Scientist: This site on a Moraxella DUF2147 domain-containing protein mixes greasy, aromatic side chains with charged and polar ones. How does an antibody Fv cover the former without stranding the latter?

Target: MLKKVIAFLGCAWMLGASANARASETLVGTWQCTGHYAMIGTSSTFEVVDFITYELDGDYVSISRLRWQDLDVPSFVYLVKLQGKWQMSKDLLTQRHHFDELQVWGLNYLTDSPLNEAQLETLKDSIRRAFGISEQFPRVVVWQTADQFIINLHESENQYFKQNPPINQKVGDVICERLHHFESHNNS

Starting Fv: VH: EVKLVESGGGLVQPGGSLRLSCATSGFNFDNYDMAWVRQPPGKALEWLAFISIAALGGTTDYSASVKGRFTISRDNSQSILYLQMNTLRAEDSATYYCARVHVFYLPMDYWGQGTLVTVSA VL: QVLMTQTPLSLPVSLGDQASISCRSSQSLFIPLVQNDLEWYLQKPGQSPKLLIYKASIRESGVPDRFSGSGSGTDFTLKISRVEAEDLGVYYCFQSSFKPFTFGGGTKLEIK

Modelled complex:
Amino acid sequence: MLKKVIAFLGCAWMLGASANARASETLVGTWQCTGHYAMIGTSSTFEVVDFITYELDGDYVSISRLRWQDLDVPSFVYLVKLQGKWQMSKDLLTQRHHFDELQVWGLNYLTDSPLNEAQLETLKDSIRRAFGISEQFPRVVVWQTADQFIINLHESENQYFKQNPPINQKVGDVICERLHHFESHNNS
Amino acid sequence: EVKLVESGGGLVQPGGSLRLSCATSGFNFDNYDMAWVRQPPGKALEWLAFISIAALGGTTDYSASVKGRFTISRDNSQSILYLQMNTLRAEDSATYYCARVHVFYLPMDYWGQGTLVTVSA
Amino acid sequence: QVLMTQTPLSLPVSLGDQASISCRSSQSLFIPLVQNDLEWYLQKPGQSPKLLIYKASIRESGVPDRFSGSGSGTDFTLKISRVEAEDLGVYYCFQSSFKPFTFGGGTKLEIK
């Protein structure tokens, strides 16, 4: 048993590293994804830091920090929890979100005026629309290493945005780094 | 070219029912939210009802003045928006417009020419 | 429900004048990330409304640059730098920050 496993790993190395692309193709694990965005028509920008866990059973959970950073609007931090299902086909990532479980919190480091209930519902609706529309399209996963990938838009989503211009645009790449020491089941 | 054409307006007695249709062409109907707005003669515009795309759950919302009496619906295979109006009242007399709604920031960017509904005894 | 109040109700002008129309909401329309969901529509005589401005300040495609929108929170303004004959009609503000969505009462731009 143990000799058979050792021999298999040794043969994989001797037959060439290119034959073992499975490590660069697995999303299972916990990732930190960082993206930067500019609002169209204003000077406002925001950063999204997203902590995503992709489970082997096809579940995902995401906790995002959204931070405003500009000259004209006070700094705000929003936390967004979203979860649902994921699957991978070749390099195409598809996600389906469970919006009935969407949670949003406002963290304001510069004021103590939180959003009221009506404002929060409008913000949640805006998030549901952005992710609900985007879930119609796969994302293209571009592996840099086994522990780093970039998320690109699929061409079908680019065509959609020609007809339905978004209110913000990505600045640079969305880069995802693997977090190695996370054990989510120990936190329950 | 984007076109929206309302039909189904006319004379109706109080307590009656009427179904308005909005035939659309020149755009992918499935990618747009849709709304109904009315205007009584010589008065301001009044937002009535909204329906989202299937990707957003096809959810609906109504003004308080029509909730429970009016039903918005859509047929994506035919690219037609509907407004079922029940228990009509004299104050429902107006020109009724359908409008195309942008899914990201919700402006009504194209409007039909309207259909007149008159509710009188 | 959010009350939208437009002033003035009627705005008589001469062609070439600058015009300014005010819209006030009963509560702030600004929500960080979402911003201000406030729109301006023009209804010319005998026509359906047309979108001019969305997100308080962004002109719709094909709208002349003599139209400008400004404001945030509760106070919003539509300005026309040089009124032309085709600008005459009724201007409506509209909020879509809070359900149910609501129009202002309208401002009629007309010749003196």

Colleague: We can only compare predictions: every structure and binding verdict here is computed, not measured. Numbering is sequential along each chain. HC and LC mark the antibody's heavy and light chains; unmarked residues are the target's.

Scientist: How does HC Tyr32Leu + HC Leu56Ser affect the thermodynamic favourability of binding?

Colleague: It goes down, by prediction. HC Leu32 loses tyrosine's hydrogen bonds to Asn164 and the Gln163 backbone. HC Ser56 only grazes the helix where leucine covers Arg129, Gly132 and Ile133. HC Asp33 also loses its salt bridge to Arg129, and a new one from LC Lys99 to Asp125 apparently cannot compensate.

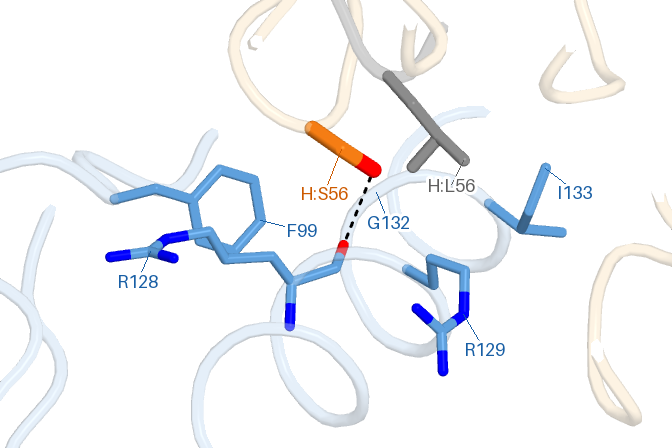
HC Leu56Ser near Arg129, Gly132 and Ile133, with the old side chain gray, the new orange and target residues blue. Dashes in these pictures mark polar contacts in a single prediction; the text goes by what most predictions agree on, which may be fewer bonds.

Scientist: With HC Asn31Met + LC Ile31Asn + LC Gln35Asn, is binding tightened or loosened?

Colleague: Greatly loosened in the model, which cannot place the antibody reliably. Originally HC Asn31 meets Tyr160, and LC Ile31 lies against Gln119 and Thr122. Losing that nonpolar cover may hurt, but there are no trustworthy new contacts to inspect.

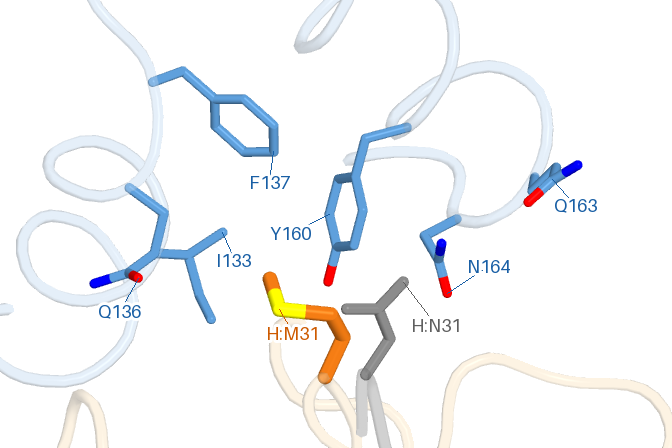
HC Asn31Met near Gln136, Tyr160 and Gln163.

Scientist: Does LC Gln35Asn + LC Ser97Tyr + LC Phe98Gly weaken or strengthen the grip?

Colleague: It sharply weakens the predicted grip, leaving the binding position uncertain. Glycine removes the ring resting on Ala118 and Gln119, while tyrosine adds bulk where LC Ser97's backbone bonds to Thr122. Either could matter.

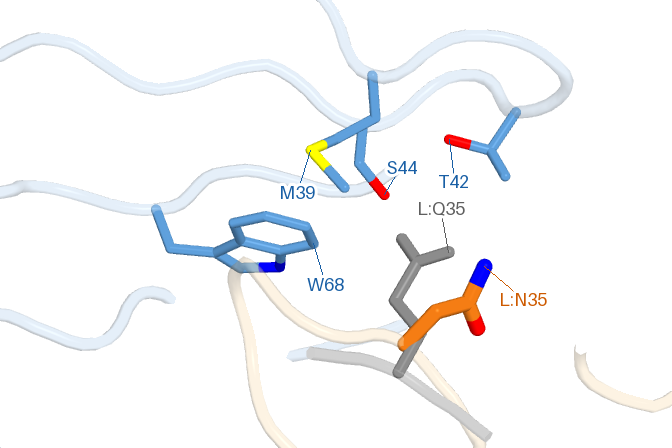
LC Gln35Asn near Met39, Thr42, Ser44 and Trp68.

Scientist: Weaker or stronger with HC Ala55Val + LC Leu33Met?

Colleague: Stronger, as modelled, so this becomes the working design. HC Val55 meets Gln136 with more surface than alanine. LC Met33 keeps Trp68 and Leu123 while trading Phe46 for Leu66. Flexible methionine may suit this hydrophobic pocket, though the swaps' contributions are inseparable.

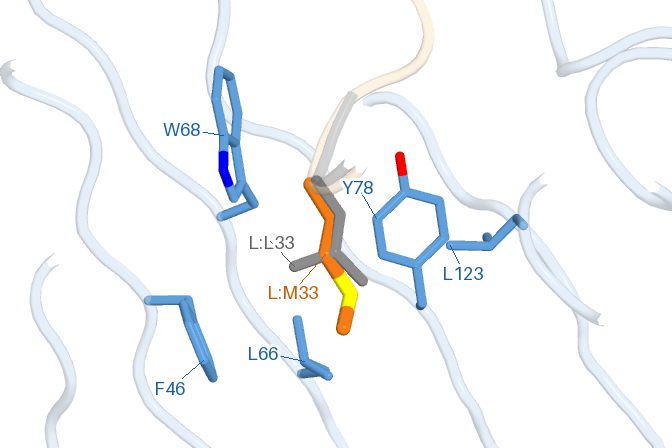
LC Leu33Met among Phe46, Leu66, Trp68 and Leu123.

Scientist: What would you expect from HC Leu56Tyr + HC Leu106Gln + LC Ile31Gln?

Colleague: Probably much weaker binding, with no dependable pose. All replace aliphatic side chains with more polar ones, the HC pair beside Arg129 and the LC one beside Gln119 and Thr122. Those polar target residues also offer carbon surfaces, which may prefer nonpolar partners.

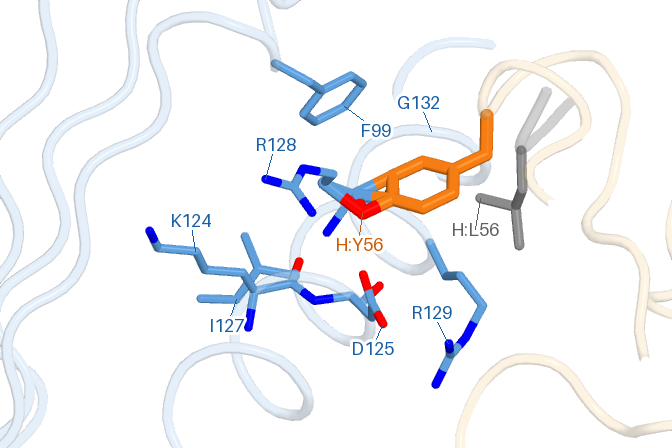
HC Leu56Tyr near Arg128, Arg129 and Gly132.

Scientist: Is the working design improved by HC Tyr32Gly + HC Leu56Phe?

Colleague: It appears not; predicted binding worsens. HC Gly32 gives up the hydrogen bond to Gln163's backbone, and neighbouring HC Asn31 leaves Tyr160. HC Phe56 keeps Arg129 but trades Gly132 for Ile133. Emptying HC position 32 plausibly loosens that edge.

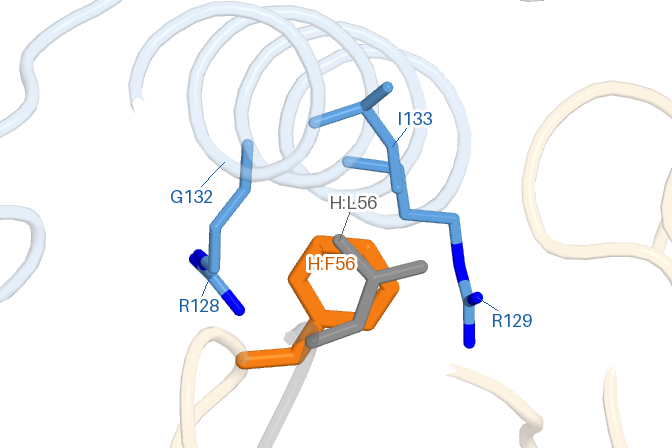
HC Leu56Phe beside Arg129, Gly132 and Ile133.

Scientist: How is favourability affected by HC Tyr32Phe + HC Tyr105Asp + LC Ser97Thr?

Colleague: The computed favourability goes up, and all three enter the working design. HC Phe32 loses the Gln163 bond but rests on Asn164, suggesting the ring matters more than the hydroxyl. HC Asp105 still touches Ile167, though without the earlier backbone hydrogen bond, and LC Thr97 preserves the bond to Thr122. HC Phe104 gains Asn164. These contacts don't clearly explain the gain.

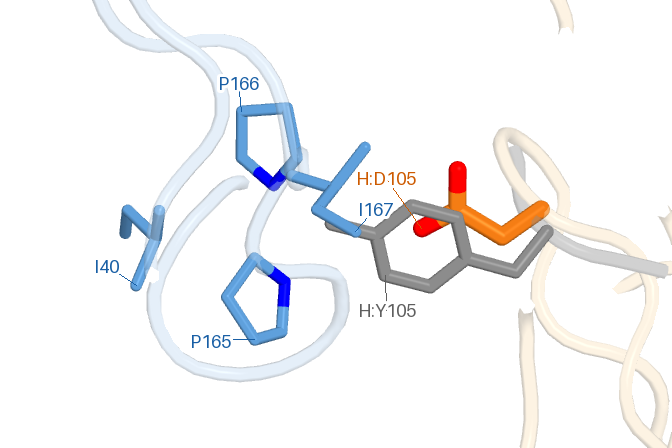
HC Tyr105Asp near Pro165, Pro166 and Ile167.

Scientist: Tightened or loosened with HC Phe32Pro + LC Pro32Tyr + LC Thr97Pro?

Colleague: Much loosened, by the look of the prediction. HC Pro32 abandons Asn164, while LC Pro97 retains the Thr122 bond. LC Tyr32 keeps Trp68, Phe76 and Tyr78 and even adds hydrogen bonds, but LC Val34 leaves Leu123, and HC contacts with Ile133 and Ile167 slip. Adding and removing rigid prolines may distort the loops.

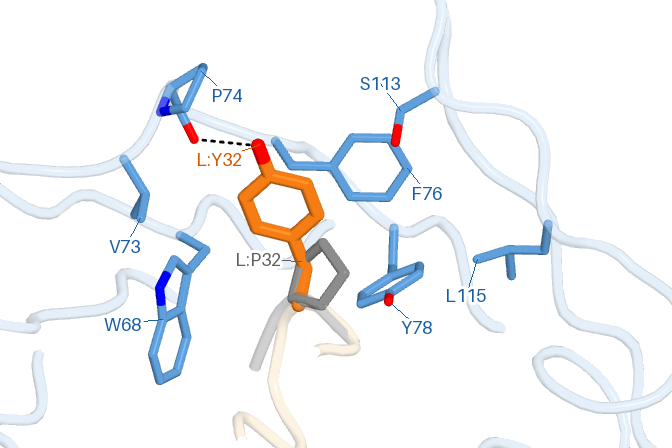
LC Pro32Tyr among Trp68, Pro74, Phe76 and Tyr78.

Scientist: Does HC Val103Gln + HC Phe104Thr + LC Met33Leu strengthen the grip or weaken it?

Colleague: Weakens it, in the model. HC Gln103 trades Ile133 and a backbone bond to Arg129 for Tyr160 and Asn164. HC Thr104 bonds to Pro165's backbone, probably poor compensation for phenylalanine's fit among Ile133, Tyr160, Phe161 and Pro166. LC Leu33 stays in its pocket, exchanging Trp68 for Phe46 and Leu123.

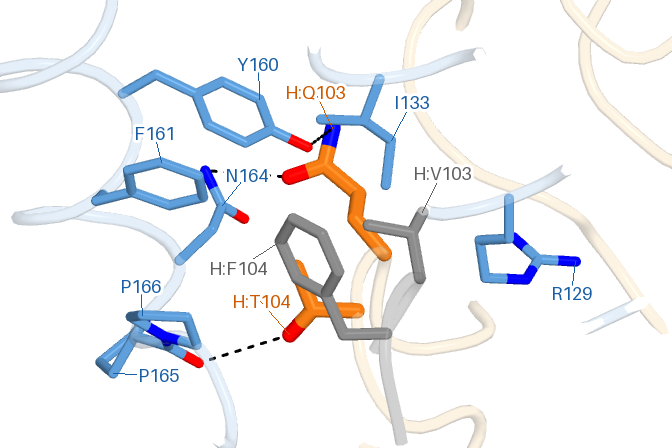
HC Val103Gln + HC Phe104Thr near Arg129, Ile133, Tyr160 and Phe161.

Scientist: Weaker or stronger with HC Val103His + HC Asp105Ile + LC Ile31Val?

Colleague: Predicted weaker. HC His103 keeps valine's contacts and adds Asn164 and a hydrogen bond to Tyr160; the other swaps retain their partners. However, HC Phe104 loses Asn164 and Pro166, and LC Val34 loses Leu123. A larger residue at HC 103 may displace its neighbour.

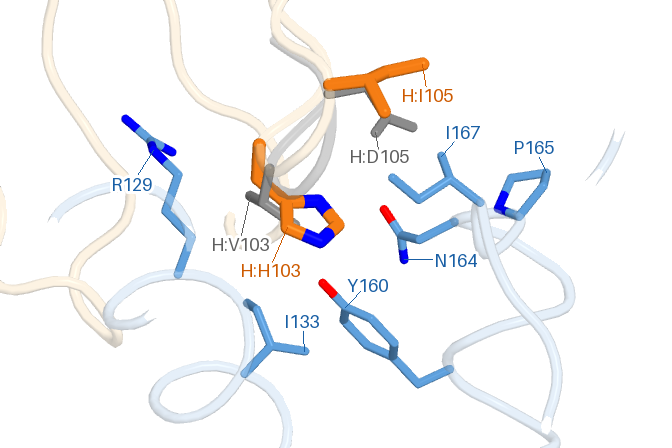
HC Val103His + HC Asp105Ile near Ile133, Tyr160 and Ile167.

Scientist: What should LC Ile31Leu + LC Val34Ile + LC Phe98Met do to binding?

Colleague: The prediction says weaken it. LC Leu31 keeps Gln119 and Thr122, and LC Ile34 adds Ser126 to Leu123, but LC Met98 holds only Ala118, losing Gln119. A flat ring may cover this helix better than a flexible chain.

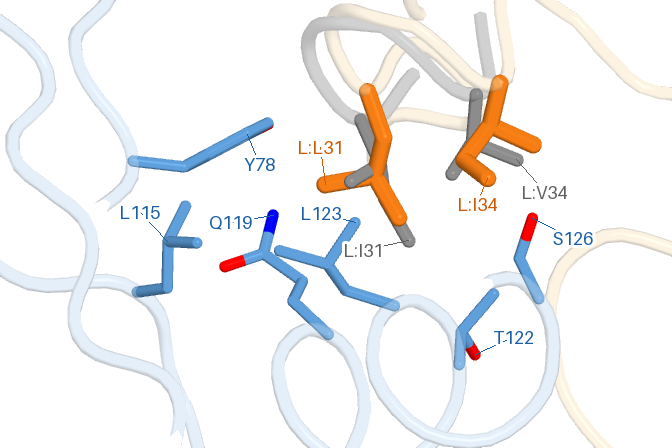
LC Ile31Leu + LC Val34Ile beside Gln119, Thr122, Leu123 and Ser126.

Scientist: Is the binder improved by HC Phe50Ala + LC Gln35Ile + LC Ile58Leu?

Colleague: It appears so in the model, and this is now the working design. HC Ala50 gives up only a glancing touch on Arg129. LC Ile35 drops a hydrogen bond to Ser44 but keeps Met39, a natural nonpolar partner. LC Leu58 extends from Ile167 to Gly41 and Thr42. Broader loop coverage may help, though no swap is isolated.

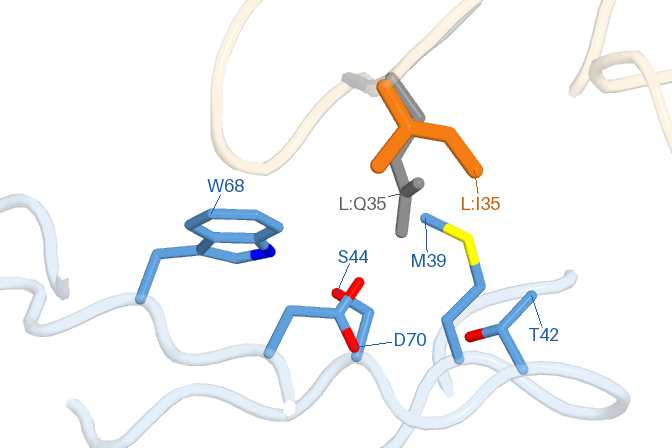
LC Gln35Ile near Met39, Thr42 and Ser44.

Scientist: What happens to favourability with LC Ile31Met + LC Val34Thr?

Colleague: It is predicted to go down. LC Met31 keeps Gln119 and Thr122, but LC Thr34 leaves Leu123, and LC Pro32 loses its backbone bond to Tyr78. Threonine resembles valine in shape, yet its hydroxyl probably suits a leucine partner poorly.

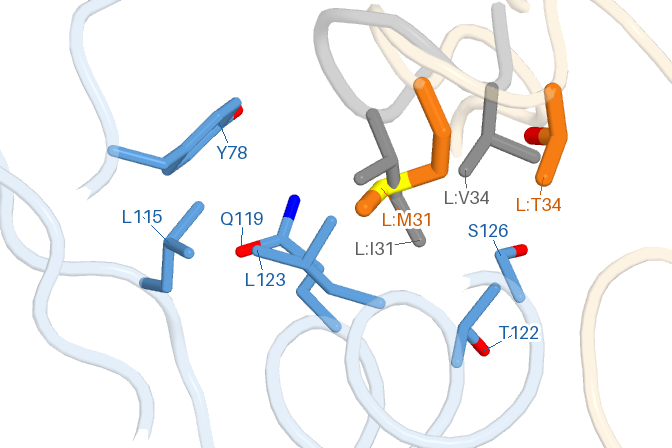
LC Ile31Met + LC Val34Thr near Gln119, Thr122 and Leu123.

Scientist: Does HC Asn31His + HC Leu56Tyr + LC Phe30Leu tighten or loosen binding?

Colleague: Modelled binding loosens considerably. HC His31 keeps Tyr160, but HC Tyr56 shifts from Gly132 and Ile133 toward Arg128, and LC Leu30 loses phenylalanine's contact with Trp68. Hydrogen bonds to Pro165 and Tyr78 vanish too, suggesting both chains sit less snugly.

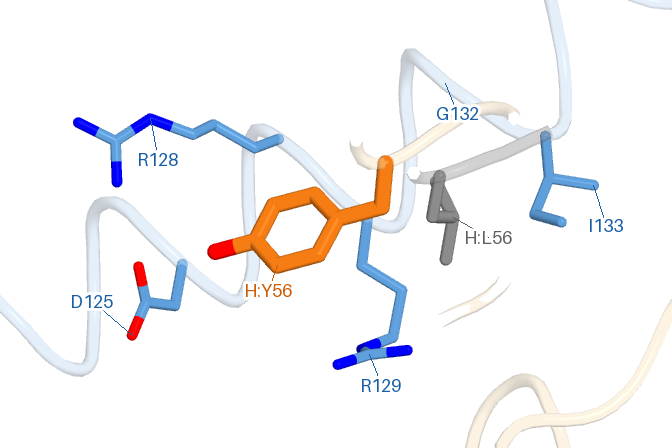
HC Leu56Tyr near Arg128, Arg129, Gly132 and Ile133.

Scientist: Is the grip weakened or strengthened by LC Pro32Phe + LC Val34Ile?

Colleague: Greatly weakened, as computed. LC Phe32 reaches Leu115 and Leu123 but forfeits Trp68, Phe76 and the Tyr78 hydrogen bond. LC Ile34 moves from Leu123 to Trp68, which LC Phe30 loses. The loop seems to rearrange without its compact proline.

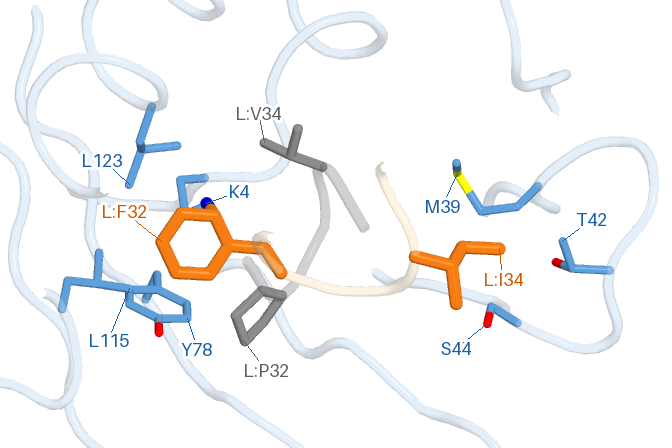
LC Pro32Phe + LC Val34Ile near Tyr78, Leu115 and Leu123.

Scientist: Weaker or stronger with LC Ile31Lys + LC Phe98Ser?

Colleague: Far weaker by prediction, with no credible docking arrangement. Both original side chains cover the helix around Gln119; a charge and a small hydroxyl presumably cannot replace that nonpolar surface.

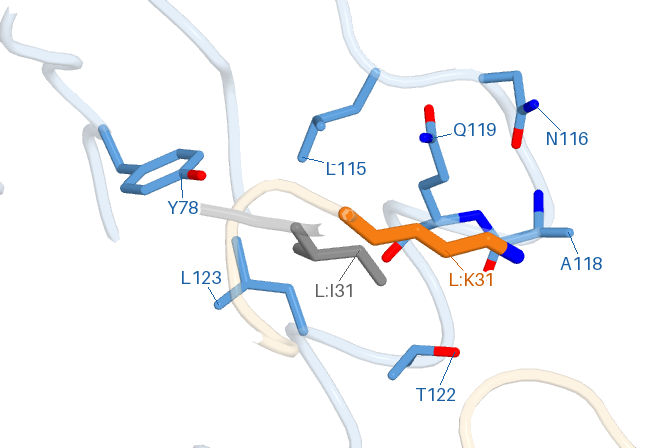
LC Ile31Lys laid onto the earlier design's pose, near Gln119, Thr122 and Leu123.

Scientist: Which design comes out best overall?

Colleague: The one combining HC Tyr32Phe + Phe50Ala + Ala55Val + Tyr105Asp with LC Leu33Met + Gln35Ile + Ile58Leu + Ser97Thr. Its predicted binding is far better than the start's, with a confidently modelled interface.

Final Fv: VH: EVKLVESGGGLVQPGGSLRLSCATSGFNFDNFDMAWVRQPPGKALEWLAAISIAVLGGTTDYSASVKGRFTISRDNSQSILYLQMNTLRAEDSATYYCARVHVFDLPMDYWGQGTLVTVSA VL: QVLMTQTPLSLPVSLGDQASISCRSSQSLFIPMVINDLEWYLQKPGQSPKLLIYKASLRESGVPDRFSGSGSGTDFTLKISRVEAEDLGVYYCFQSTFKPFTFGGGTKLEIK

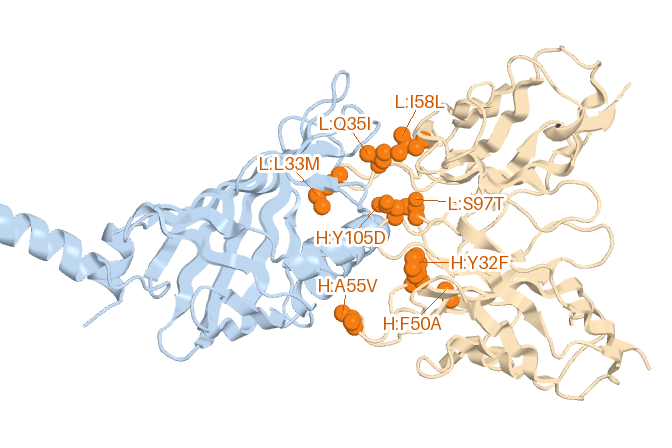
The whole final complex, with the target pale blue, the binder pale orange and side chains differing from the start as orange spheres.

Scientist: So what does this target want from a binder?

Colleague: The predictions favor closely fitted nonpolar surfaces. On LC, that means Phe30 and compact Pro32 against the aromatic patch around Trp68, Met33 in the adjoining pocket, Val34 on Leu123, and Ile31 and Phe98 over Gln119. Ile35 and Leu58 of LC cover the stretch from Met39 to Thr42.

On HC, they favor rings at 32 and 104, against Asn164 and the Tyr160 cluster respectively, with aliphatic Leu56 and Val103 on Ile133. Polar anchors persist: HC Asp33 pairs with Arg129, while the backbones of HC Val103 and LC Thr97 bond to Arg129 and Thr122.

They disfavor polar or charged residues at LC 31, aromatics at LC 32 or HC 56, enlarging HC 103, and removing the rings at HC 104 or LC 98. Even conservative swaps at LC 31 and 34 appear only in weaker predictions, and extra hydrogen bonds do not guarantee a gain. Because swaps always come in groups, each single-position preference remains an inference.